The target is a MIP18 family-like domain-containing protein from Bacteria candidate phyla.

Target sequence: MRTEEEVIEILQMIIDPEVAMDIWTLGLVRKINIIDEKNICFVITYTSQMCPAGPAIQEAIRNEMLNIGFEHATIEVTFDPPWTMPEALKTMMGL

Starting minibinder: SSAFFKQFFATIEEAVAAGQGFRRELFAERRRLRREGGSRAEIRAVEDEDERVIKDHMQAVMALQ

Backbone model:
Amino acid sequence: MRTEEEVIEILQMIIDPEVAMDIWTLGLVRKINIIDEKNICFVITYTSQMCPAGPAIQEAIRNEMLNIGFEHATIEVTFDPPWTMPEALKTMMGL
Amino acid sequence: SSAFFKQFFATIEEAVAAGQGFRRELFAERRRLRREGGSRAEIRAVEDEDERVIKDHMQAVMALQ
């Protein structure tokens, strides 16, 4: 069964094209739920409610999950709470 | 900026690909350390390097805007 760490490494390779940074470092991934060997669920957000990259990000997540052996990847999108820049990212950027 | 960004990148896509390439190598090293019983300090050093790559990646992207 895949570990959460293996999934996180994949998420670190998926780029939000509006920001040119990976979705994990941006803090877009709120929950990872590995249900079993074939089923995974995510709760994600975007930097804004009208993110034009949203469909592309979801498709990238689904494709990568299929590539590592999942049969179903379910994605919930939420804006509650609204996205804020992670403190770790602020520190790296000198903000 | 870091040594891997000394090259001028013509597009944001090139800068992102270069940064992600270096990060992929760092993740492979972290996996190796975990498999082979590497210390927490060794793993933290790889993670610190990843943070430097992220910082340099974003600096390169900002310079291209």

All structures and changes in binding described here are computed predictions, not laboratory measurements.

What does R23Y, in the binder's first helix, do?

Result: Predicted affinity falls steeply, and no reliable pose emerges. Arg23 forms a salt bridge with target Asp22 and hydrogen-bonds to the backbone of target Gln12. Neutral tyrosine cannot supply that charge pairing, a likely cause. The starting design remains the current lead.

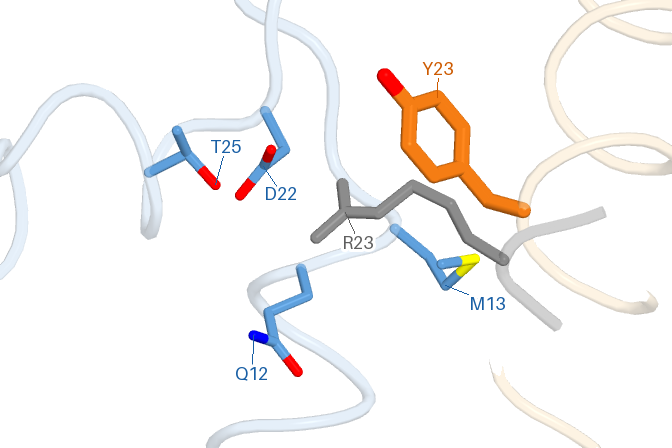
R23Y overlaid on the earlier pose near target Gln12 and Asp22, with the old side chain gray, the new orange and target residues blue. The close-ups each come from a single predicted structure, whose polar contacts are dashed; a bond that most other predictions lack is treated as absent in the text.

How do I12L and F27L, both in helix 1, fare?

Result: The candidate underperforms badly in silico, with no dependable placement. Ile12 only grazes target Ala20, whereas Phe27 rests against target Glu9, Gln12 and Met13. Smaller leucine may cover that patch poorly, though neither mutation is tested alone.

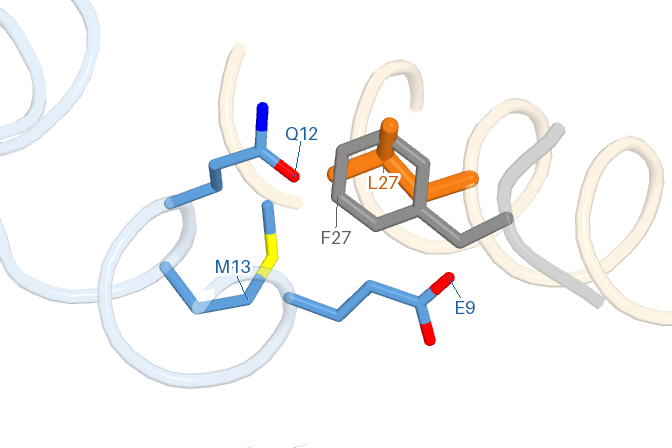
F27L beside target Glu9, Gln12 and Met13.

What about Q20A in helix 1 with M62F in helix 2?

Result: The modelled interface deteriorates severely, leaving the pose uncertain. Gln20 hydrogen-bonds to the target's Gln12 backbone and contacts its Met13 and Ile15, while Met62 just brushes target Met93. Alanine's lack of reach and polarity may be responsible.

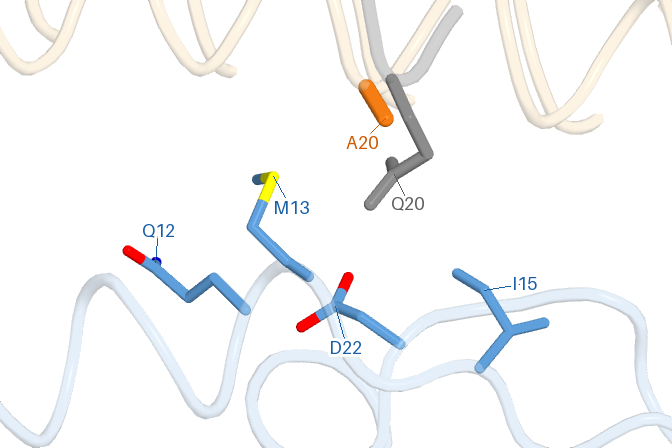
Q20A near target Gln12, Met13 and Ile15.

What follows from V16L and Q20E in helix 1?

Result: A large fall in predicted affinity, without a trustworthy pose. Leucine adds bulk where Val16 meets target Ile15. Glutamate keeps Gln20's shape but ordinarily cannot donate a hydrogen bond, and it brings negative charge toward an acidic target.

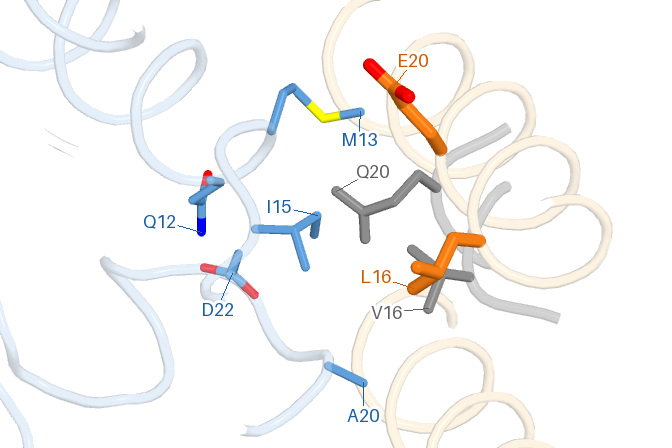
Q20E and V16L near target Gln12, Ile15 and Asp22.

And V16A with Q20R?

Result: This pair underperforms heavily in silico and cannot be placed reliably. Alanine offers target Ile15 less surface, and arginine, although a hydrogen-bond donor, may be too long to replace Gln20.

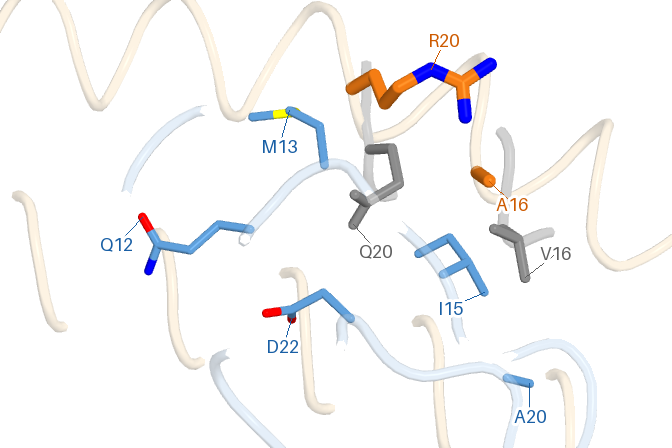
Q20R and V16A near target Gln12, Met13 and Ile15.

What happens with R31N in helix 1 and I54W in helix 2?

Result: Predicted affinity drops sharply, and the pose is unresolved. Asparagine cannot keep Arg31's salt bridge to target Glu9, and tryptophan may crowd the spot where Ile54 meets target Thr25 and Met92. Either could explain the loss.

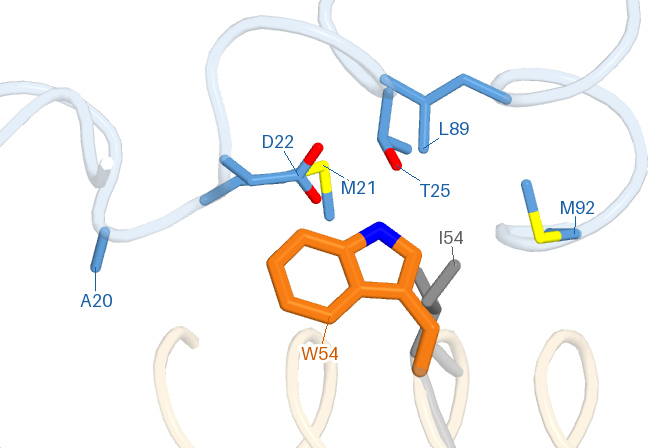
I54W overlaid on the earlier pose near target Thr25 and Met92.

How do F22R and R34K, in helix 1, compare with the current lead?

Result: The modelled interface improves, and this candidate becomes the current lead. Binder position 22 has no consistent target contact before or after. Lys34 keeps Arg34's salt bridge to target Glu5 but not its packing, and Gln20 loses touch with target Met13. These contacts do not explain the gain, though added positive charge may suit the acidic target.

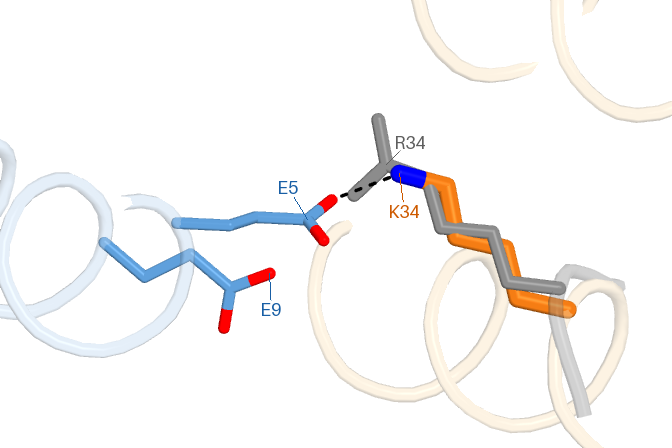
R34K near target Glu5 and Glu9.

What is the effect of E51V and I54W in helix 2?

Result: The candidate underperforms by a wide margin in silico, with no credible pose. In the current lead, Glu51 skims target Met92 and Ile54 sits against it. Both candidates carrying Trp54 lose their pose, suggesting too little room for its rings.

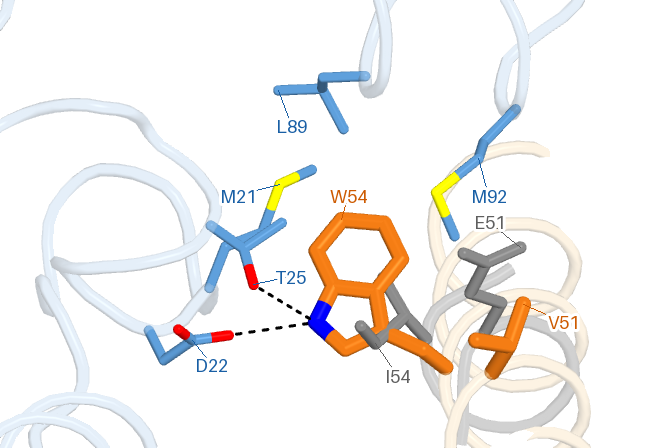
I54W and E51V near target Thr25 and Met92.

What comes of F27Q in helix 1 and M58F in helix 2?

Result: Predicted affinity rises, and both mutations enter the current lead. Gln27 gives up Phe27's contact with target Met13 but hydrogen-bonds to target Gln12 and the Glu9 backbone. Phe58, like methionine, lies against target Met21 and Met93. Binder Gln20 regains target Met13 and Lys55 reaches target Met93, while binder Arg30 and Met62 lose target Glu9 and Met93, respectively. The new hydrogen bonds plausibly help, but the mutations' contributions cannot be separated.

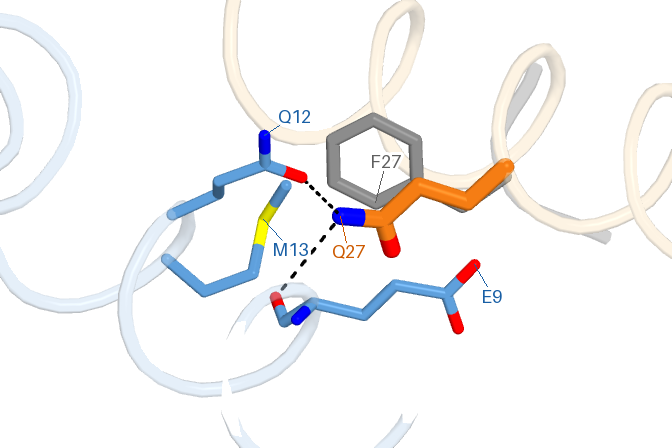
F27Q beside target Glu9, Gln12 and Met13.

What does G19F, in helix 1, change?

Result: It outperforms the current lead in silico and replaces it. Gly19 makes no steady contact, whereas Phe19 nestles against target Ile15 and Met21. Binder Val16 also gains target Ala20, and Ile54 gains target Met21. The ring probably helps by burying this hydrophobic loop surface.

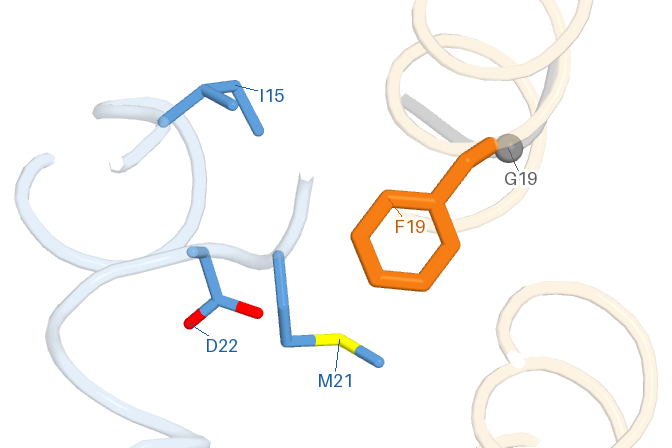
G19F near target Ile15, Met21 and Asp22.

How does the helix 1 pair F19I and Q20I perform?

Result: Predicted affinity falls. Shorter Ile19 loses Phe19's contacts. Ile20 still touches target Ile15 but loses Gln20's packing on target Met13 and its backbone hydrogen bond, now to that same methionine. Binder His57 also leaves target Met21. Hydrophobicity alone seems insufficient here.

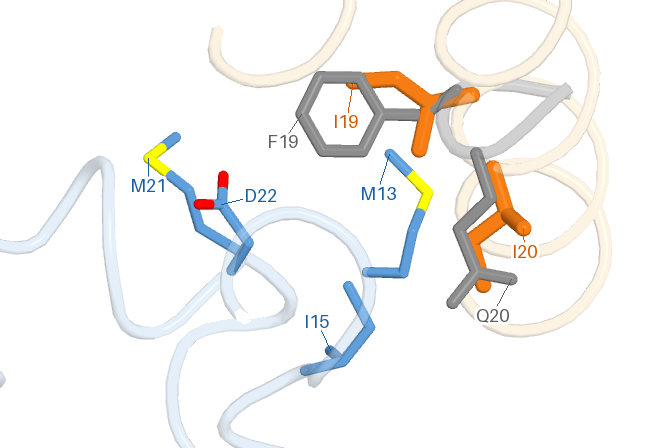
Q20I and F19I near target Met13, Ile15 and Met21.

What about Q27R alone, in helix 1?

Result: The modelled interface deteriorates greatly. Arg27 still touches target Glu9 and hydrogen-bonds to target Gln12, but Gln27's bond to the Glu9 backbone disappears. Fit apparently matters more here than a charge complementary to the glutamate.

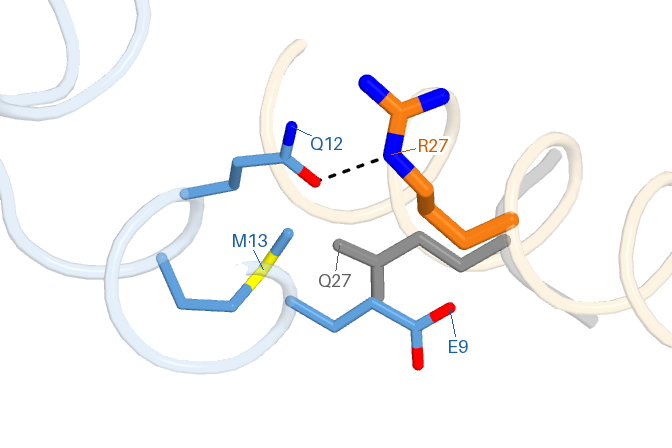
Q27R beside target Glu9, Gln12 and Met13.

What do F19Y and R30D do in helix 1?

Result: Predicted affinity is about level, so the current lead stays. Tyr19 keeps target Met21 and trades target Ile15 for a hydrogen bond to target Asp22, while binder Arg23 gains one to target Thr25. Arg30's salt bridge, now with target Glu5, gives way to neighbouring like charges. Gains and losses may cancel.

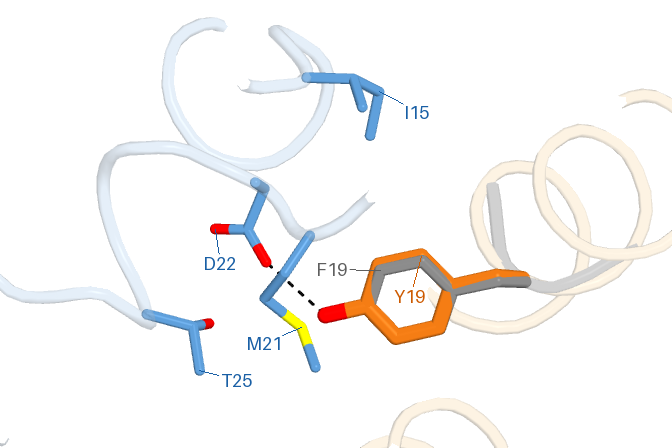
F19Y near target Ile15, Met21 and Asp22.

How do E51I and F58W fare in helix 2?

Result: The candidate roughly ties in silico and is not adopted. Ile51 contacts target Met92 as glutamate does. Trp58 keeps target Met21 and Met93 and adds target Val19 and Met85, so there seems to be room, but no evident benefit.

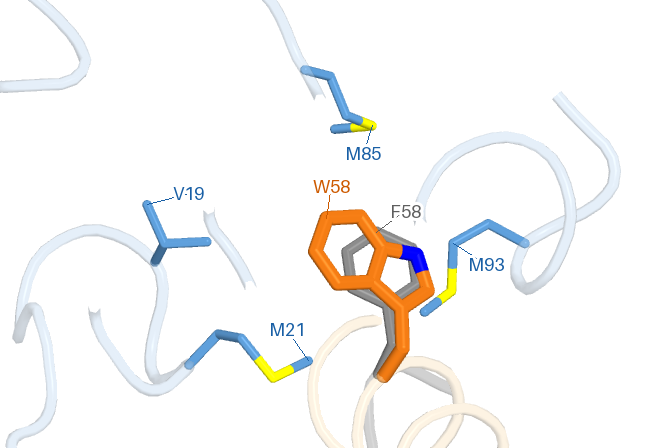
F58W among target Val19, Met21, Met85 and Met93.

And K55I with F58R, also in helix 2?

Result: Little changes in predicted affinity, and the current lead stands. Both positions lose target Met93, though Ile55 keeps target Met92 and Arg58 keeps target Met21. Binder Val16, Phe19 and Gln20 also shed some packing. New hydrogen bonds to the target backbone, from Arg58 to Val19 and from Arg23 to Gln12, may compensate.

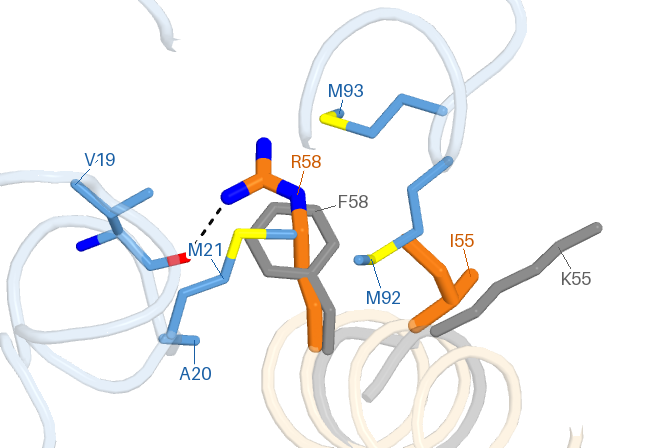
F58R and K55I near target Val19, Met21, Met92 and Met93, with the old binder overlaid on the new pose.

What follows from Q27L in helix 1 and H57F in helix 2?

Result: Predicted affinity plunges. Leu27 touches target Glu9 and Gln12 without hydrogen bonding. Phe57 touches target Ala20 but loses His57's bond to its backbone and the contact with target Met21. Binder Val16 and Phe19 also lose packing. Arg23 gains hydrogen bonds to target Gln12 and Thr25, apparently too little to offset these losses.

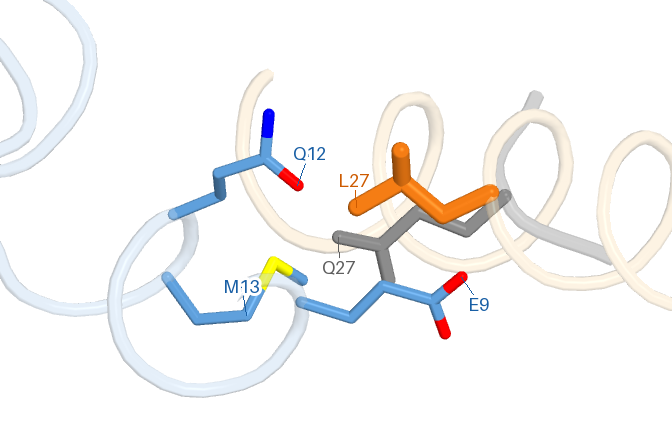
Q27L beside target Glu9, Gln12 and Met13.

What is the effect of R24M and K34L in helix 1?

Result: The modelled interface holds roughly steady, and the mutations are not kept. Met24 rests on target Met13 as arginine does. Leu34 gives up the salt bridge to target Glu5, and Val16 loses target Ala20. That bridge seems dispensable, perhaps because binder Arg30 also pairs with Glu5.

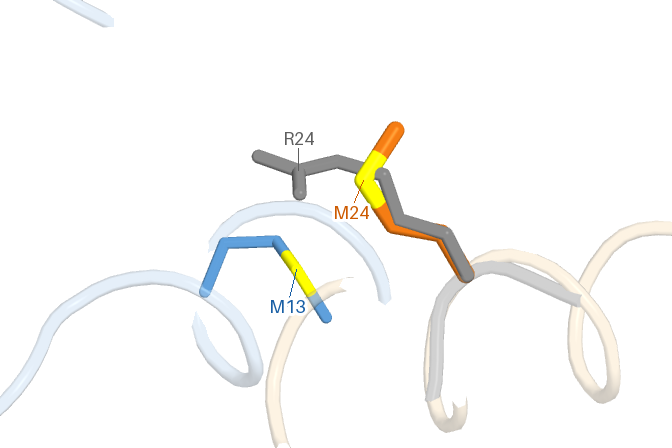
R24M beside target Met13.

The best design carries G19F, F22R, F27Q, R34K and M58F. It far outperforms the starting design in silico, with a confidently modelled interface.

Final sequence: SSAFFKQFFATIEEAVAAFQGRRRELQAERRRLKREGGSRAEIRAVEDEDERVIKDHFQAVMALQ

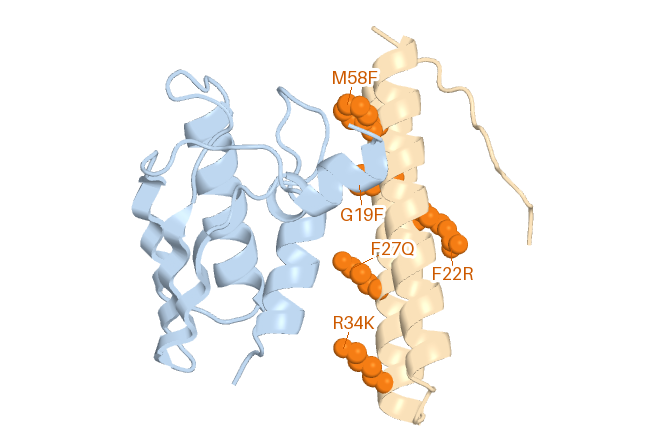
The final complex, with the target pale blue, the binder pale orange and side chains that differ from the start as orange spheres.

The predictions favor a binder that combines hydrophobic cover with well-placed polar groups. An aromatic ring at binder position 19 covers the target's loop around Ile15 and Met21, supported by Val16. Binder Ile54 and Phe58 meet the target's Met21, Met92 and Met93, with position 58 also accepting tryptophan or arginine in the pairs tried. Binder Gln20, Gln27 and His57 hydrogen-bond to the target backbone, while Arg23 and Arg31 pair with target Asp22 and Glu9. Binder positions 24, 30, 34, 51 and 55 appear more forgiving.

The clearest mutations to avoid are R23Y and Q27R, each strongly unfavorable alone in the models. On evidence from paired mutations, the predictions also disfavor replacing Gln20, placing leucine at 27 or tryptophan at 54, and possibly losing Arg31 or His57.